# Nanobody mutations against a nuclear transport factor 2 family protein

The nanobody covered a surface of strands, one side of a helix and nearby loops on a nuclear transport factor 2 family protein from Chitinophagaceae. All structures and outcomes here were model predictions, and experiments might show different binding effects.

Target sequence: MKERAAIVQYYIEGYNEMNLEKMTAYMDPSIEFKNVSNGVVDMQLEGLAAFAEQAEQAMKLFASRKQEIIATRHVDGAVEVDINYHAVLAADLPDGLKKGQELSLDGTSIFTFDKHNKIRSITDIS

Starting nanobody: QVQLQESGGGLVQPGGSLRLSCAASGSDLSFFVMGWYRQAPGKQREPVAISSAGGTTNYAEPVKGRFTISRDNAQNKVYLQMNSLKPEDTAVYYCWLKLPYFSTESWGQGTQVTVSS

Numbering was sequential along each chain, with no antibody scheme applied. Each variant was made from and compared with the parent, the best design up to that point. Mutations always refer to the binder.

## 1. S52N/Y101P/F102H

S52N/Y101P/F102H ranked worse than the starting design and could not be placed reliably on the target. In the parent's CDR3, Tyr101 had rested on target Phe33 and Asn35, and Phe102 on target Phe62, Tyr85, Leu103 and Leu105. Ser52 in CDR2 had made little contact. Trading the aromatics for a rigid proline and a polar histidine plausibly spoiled the fit to this largely nonpolar patch.

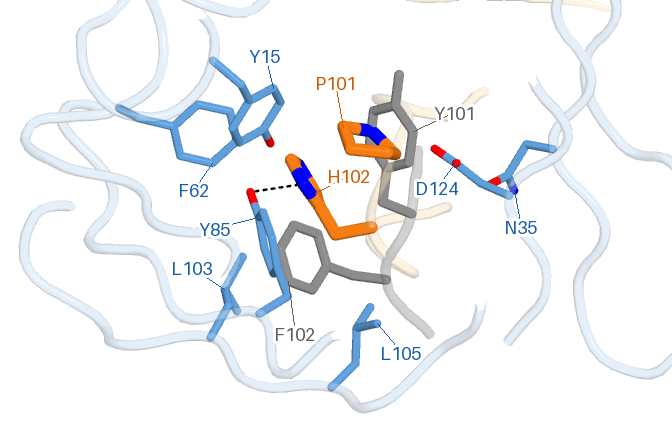
F102H and Y101P near target Asn35, Phe62, Tyr85 and Leu105, with old side chains gray, new ones orange and target residues blue. In every panel, a dashed line is a polar contact in that particular model; only those that persist from model to model count as bonds in the text.

## 2. F31S/A53K/K98R

The calculation disfavored F31S/A53K/K98R, which yielded no dependable pose. Serine removed the CDR1 ring that had covered target helix residues Gln57, Ala58 and Leu61. Lysine added length and charge at CDR2 position 53, near target Gln54, while arginine reshaped CDR3's salt-bridge partner for target Asp42. Any of these could have been responsible.

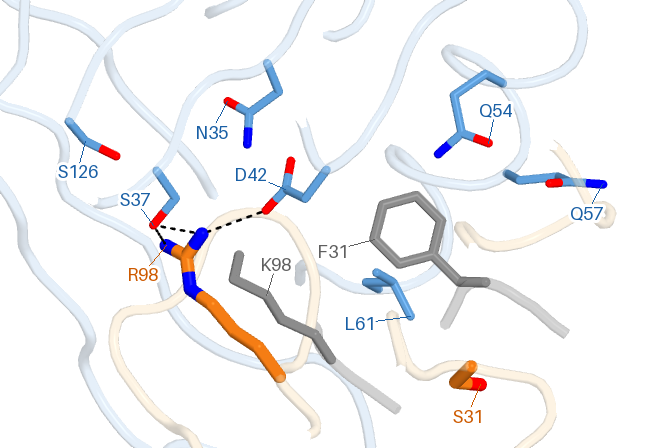
K98R and F31S with target Ser37, Asp42, Gln57 and Leu61.

## 3. S103N

S103N left the ranking about the same. Ser103 in CDR3 had no stable contact, whereas the longer asparagine hydrogen-bonded to target Ser37 and Asn38. New bonds may gain little when they merely replace bonds to water, and the parent was kept.

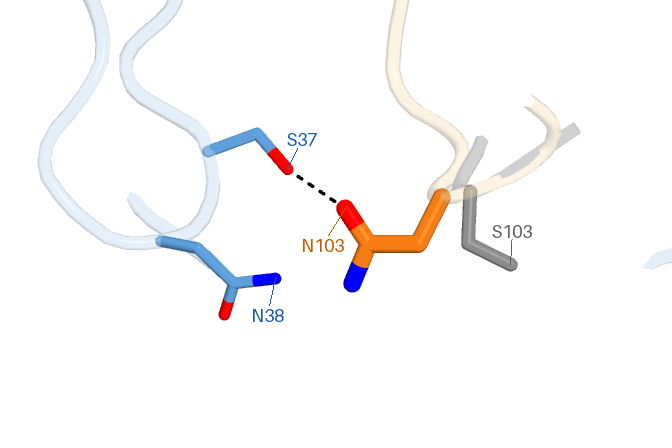
S103N beside target Ser37 and Asn38.

## 4. S52T/G54D/P100M

With S52T/G54D/P100M the modelled interaction got stronger, and this variant became the parent. CDR2 residues 52 and 54 had only grazed the target. Now Thr52 leaned on target Asp42, and Asp54 lay against target Met43 and Leu45 while hydrogen-bonding to the Gln44 backbone. In CDR3, Met100 kept proline's contact with target Met43 and added Asp42.

The pose also shifted. Binder Ala53 formed a backbone-to-backbone hydrogen bond with target Asp42, Trp96 met target Val40, and Lys98 bonded to target Ser37. Binder Phe32 and Tyr101 left target Leu93 and Phe33, respectively. Closer engagement of the strand probably helped, though no single mutation could be credited.

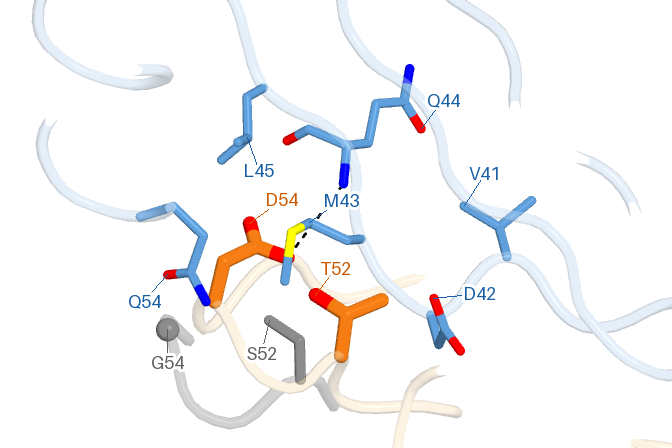
G54D and S52T along target Val41 to Leu45, with the old binder laid onto the new pose.

## 5. T52S/M100G/T104V

T52S/M100G/T104V was computed to be unfavorable, and its placement was uncertain. Serine removed a methyl group from Thr52, beside target Asp42, and glycine erased the side chain that had lain on target Asp42 and Met43. CDR3's Thr104 had only brushed target Asp95. Lost packing and a looser CDR3 were plausible causes.

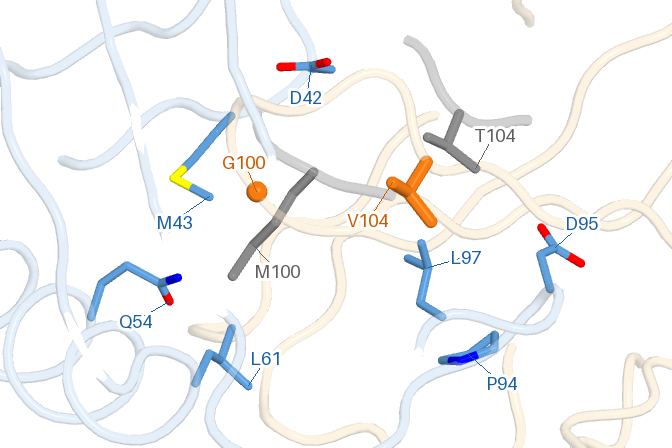
M100G and T104V with target Asp42, Met43, Asp95 and Leu97.

## 6. A53V

A53V ranked far better and was carried forward. Valine preserved the backbone hydrogen bond to target Asp42 and added contact with target Met43. Binder Met100 moved from Met43 to target Ala58 and Leu61, and Phe31 reached target Lys60. Valine's branched side chain suits an extended backbone, so it may have steadied the strand pairing as well as filling space.

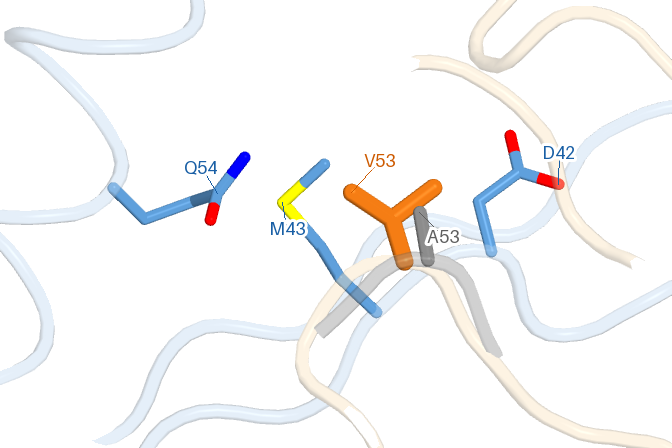
A53V beside target Asp42, Met43 and Gln54.

## 7. F31D/D54Y/T104K

F31D/D54Y/T104K made the modelled interaction much weaker, with no trustworthy pose. Charges replaced Phe31, which had lain on target Lys60, Leu61 and Leu93, and Thr104, which had touched target Leu97. Bulky tyrosine replaced the aspartate bonded to the target's Gln44 backbone. Charge beside leucines was probably costly, but the effects could not be separated.

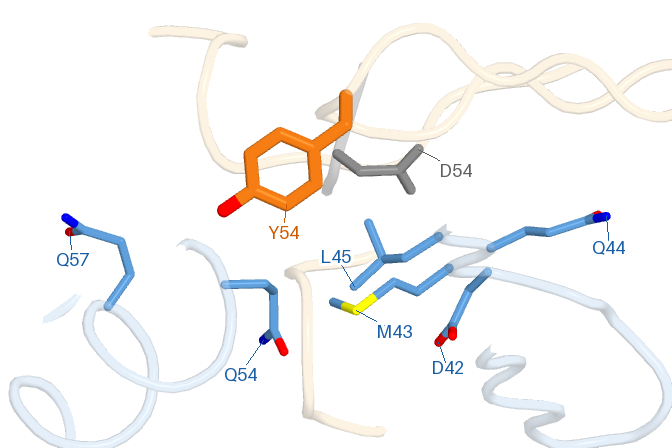
D54Y near target Met43, Gln44 and Leu45.

## 8. K98D

K98D ranked far worse. Lys98 had formed a salt bridge with target Asp42, hydrogen-bonded to Ser37 and lain across Val40, whereas aspartate held no lasting contact. Being short and negative, it presumably could not span that surface and was repelled by Asp42. Small gains nearby, such as binder Leu99 meeting target Leu97, did not compensate.

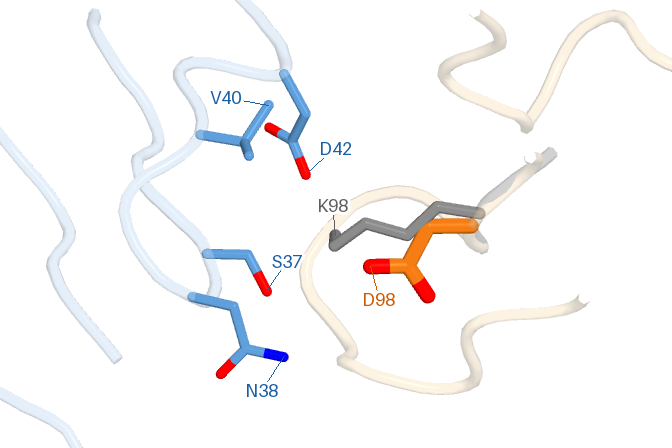
K98D with target Ser37, Val40 and Asp42.

## 9. L29F/D54N/M100F

L29F/D54N/M100F was disfavored by the calculation. Phe29 in CDR1 sat more firmly on target Pro94 than leucine had, and Asn54 kept the bond to target Gln44 but left Met43. Phe100 exchanged target Ala58 for Met43, while binder Lys98 lost its packing against target Ser37 and Val40. A stiff ring may have fitted less easily than flexible methionine.

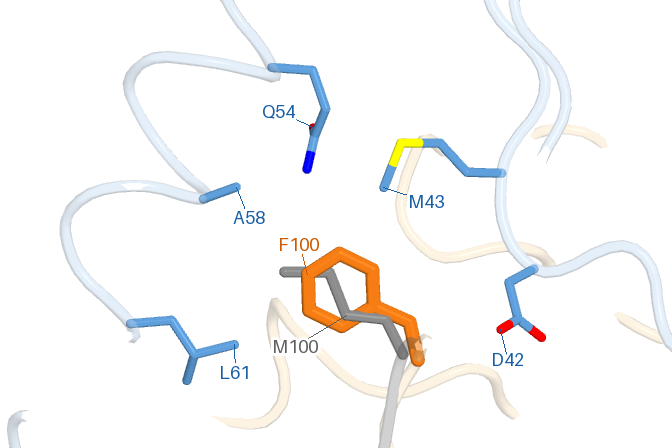
M100F among target Asp42, Met43, Ala58 and Leu61.

## 10. S27Y/S103N/T104I

S27Y/S103N/T104I was computed to be favorable and became the parent. Ser27 in CDR1 had hardly reached the target, but tyrosine rested on target Pro94, a good partner for an aromatic ring. Asn103 added a hydrogen bond to target Asn38, and Ile104 offered target Leu97 a more hydrophobic neighbor than threonine. Binder Ser30 also bonded to target Gln57, while Met100 left Asp42. Since S103N had been neutral on an earlier parent, the other two mutations were the likelier contributors.

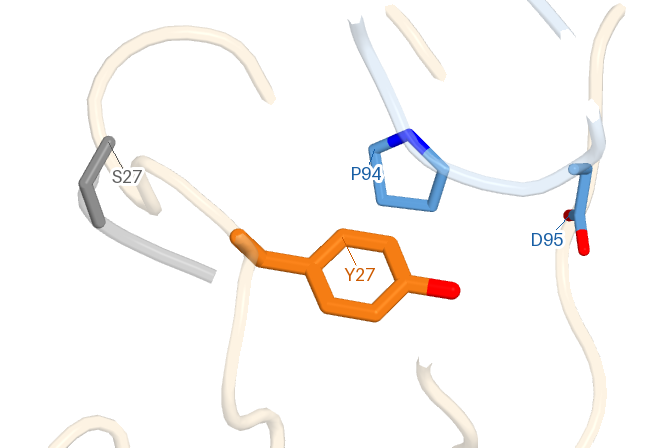
S27Y near target Pro94 and Asp95, with the old binder laid onto the new pose.

## 11. F31H/L99M/F102Y

The calculation strongly disfavored F31H/L99M/F102Y. His31 retained target Leu61 but lost Gln57 and Lys60, and binder Ser30 lost its hydrogen bond. Met99 in CDR3 matched leucine's contacts with target Leu61 and Leu93. Tyr102 gave up target Tyr85 and Ser104, perhaps because its hydroxyl was hard to accommodate in the nonpolar patch.

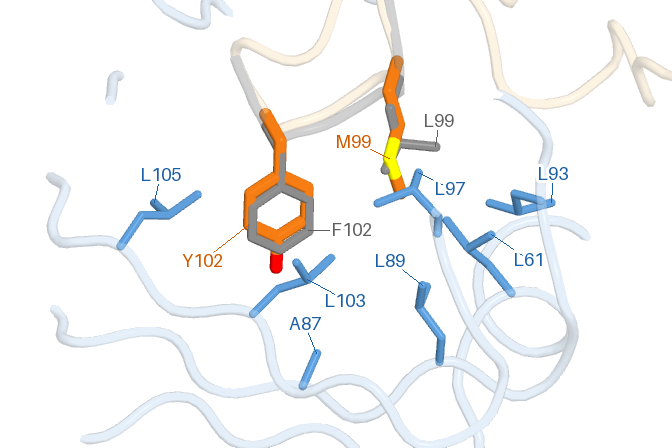
F102Y and L99M among target Leu61, Leu93, Leu103 and Leu105.

## 12. M34L

M34L made no appreciable difference to the ranking and was not kept. Neither side chain at this CDR1 position engaged the target consistently.

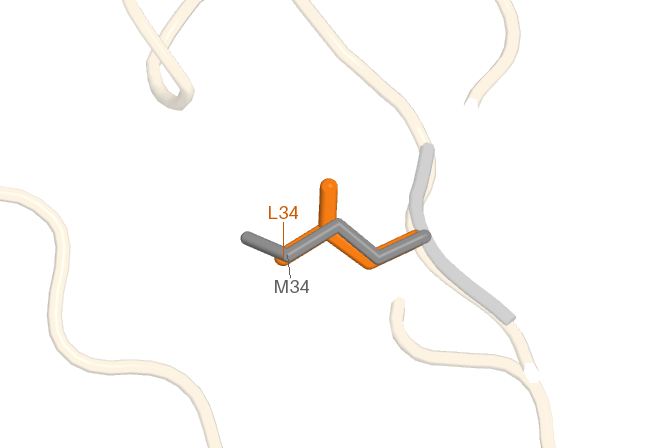
M34L, with no target residue close enough to be drawn.

## 13. Y27I/F31L/Y101F

Y27I/F31L/Y101F ranked far below the parent. Ile27 scarcely reached target Pro94, and Leu31 only skimmed target Leu61 and Leu93. The Ser30 bond to target Gln57 disappeared, as did Leu99's contact with target Leu61. Phe101 kept tyrosine's packing on target Asn35, Met43 and Phe62 and its backbone bond to Asp42, so the missing CDR1 rings seemed the likelier cause.

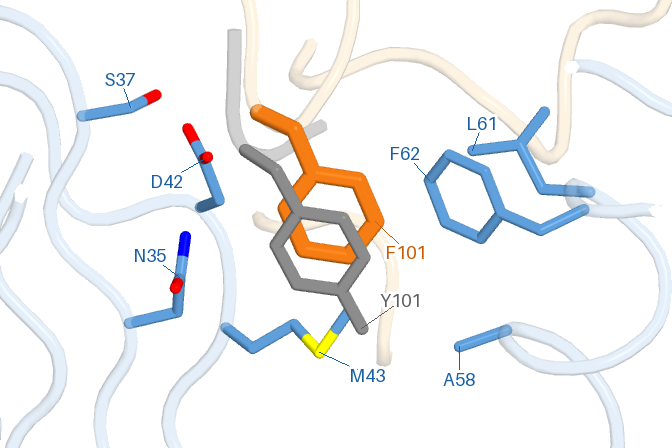
Y101F with target Asn35, Asp42, Met43 and Phe62.

## 14. F31L

F31L alone weakened the modelled interaction. Leucine held target Leu61 but not Gln57 or Lys60. Binder Ser30 again lost its hydrogen bond, and Phe102 left target Ser104. Hydrophobicity alone was apparently insufficient, and the ring's breadth seemed to matter.

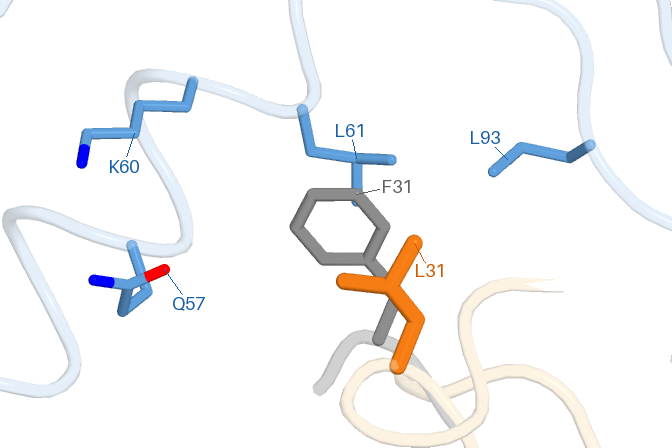
F31L facing target Gln57, Lys60 and Leu61.

## 15. S30V/F31M/L99F

S30V/F31M/L99F was computed to be highly unfavorable. Valine lacked the hydroxyl with which Ser30 had bonded to target Gln57. Met31 still lay along the helix, touching target Ala58 instead of Lys60, and Phe99 kept leucine's partners. Binder Thr52 and Asp54 lost target Val41 and Leu45, respectively, suggesting that the disturbance spread to CDR2.

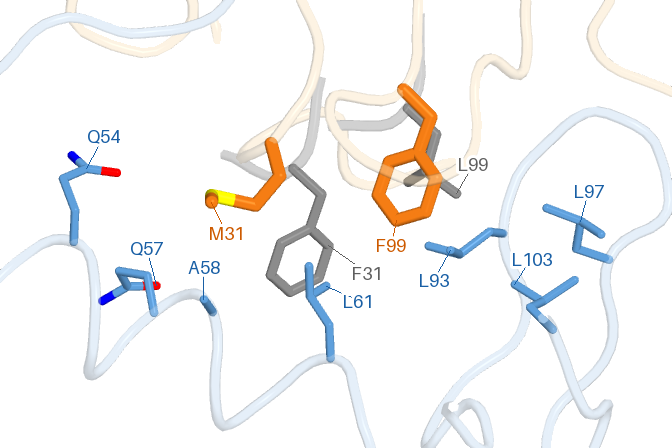
F31M and L99F near target Gln57, Ala58, Leu61 and Leu93.

## 16. V33T

V33T ranked about level with the parent, which was retained. Valine in CDR1 had pressed against target Asp42, and the similarly shaped threonine hydrogen-bonded to it instead. The cost of stripping water from the hydroxyl may have offset that bond and the other new contacts nearby.

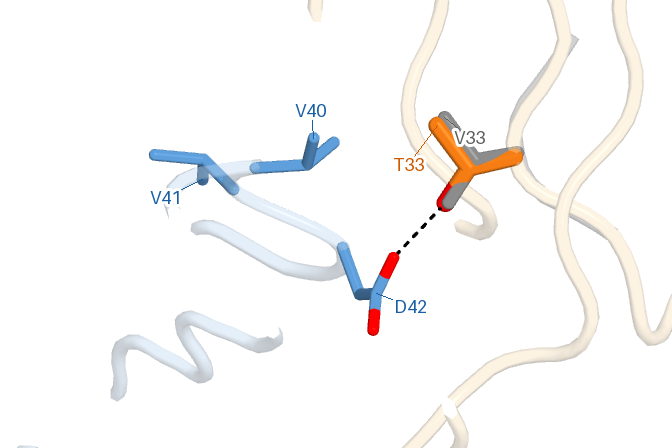
V33T beside target Val40, Val41 and Asp42.

## 17. V53N

Under V53N the modelled interaction became much weaker. Asparagine lost the backbone bond to target Asp42 and made no persistent contact. Binder Ser30, Thr52 and Lys98 also lost target Gln57, Val41 and Val40, respectively. Alanine and valine had both supported the backbone pairing, which suggested that it depended on a compact, nonpolar side chain.

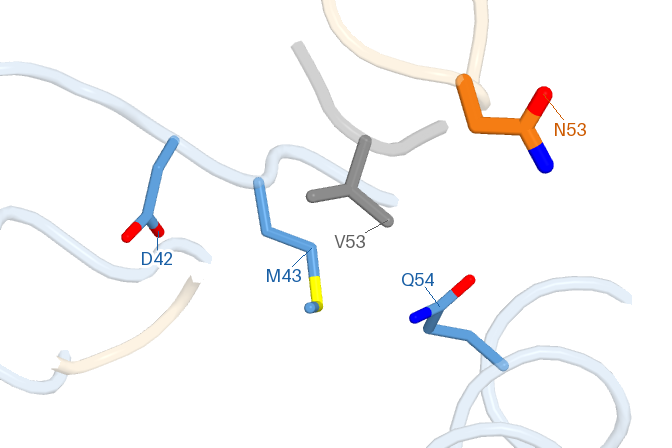
V53N near target Asp42, Met43 and Gln54.

## What the predictions favored

The best design was variant 10, carrying S27Y/S52T/A53V/G54D/P100M/S103N/T104I. It ranked far better than the start, and its interface was predicted with confidence.

Final nanobody: QVQLQESGGGLVQPGGSLRLSCAASGYDLSFFVMGWYRQAPGKQREPVAISTVDGTTNYAEPVKGRFTISRDNAQNKVYLQMNSLKPEDTAVYYCWLKLMYFNIESWGQGTQVTVSS

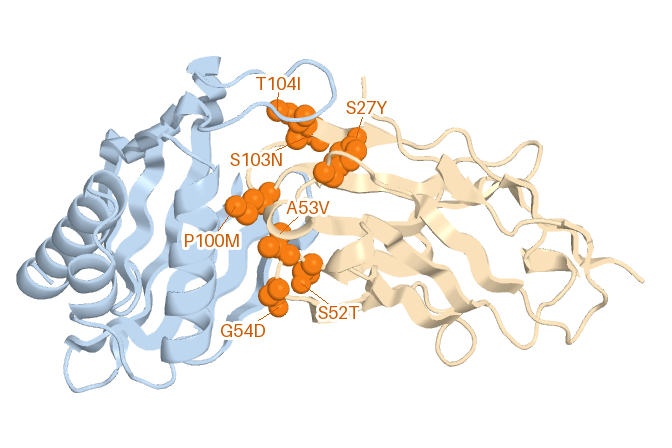
The whole final complex, with the target pale blue, the binder pale orange and side chains that differ from the start as orange spheres.

Single mutations gave the clearest guidance. The predictions favored valine at binder position 53, backbone-paired with target Asp42; lysine at 98, forming a salt bridge with the same aspartate; and phenylalanine at 31, spread across the helix at target Gln57, Lys60 and Leu61.

Combined mutations supported, less directly, Thr52 and Asp54 along the target strand, Tyr27 on target Pro94, and Ser30 bonded to target Gln57. They also pointed to a largely hydrophobic CDR3: Leu99 and Met100 around target Leu61, aromatics at 101 and 102 against target Phe62 and its neighbors, and Ile104 on target Leu97.

The changes to avoid, by these calculations, were a negative charge at 98, asparagine at 53 and a smaller side chain at 31. Variants with a more polar ring at 102 also ranked worse, although other mutations accompanied it. Adding a side-chain hydrogen bond at 33 or 103 brought no clear predicted benefit by itself.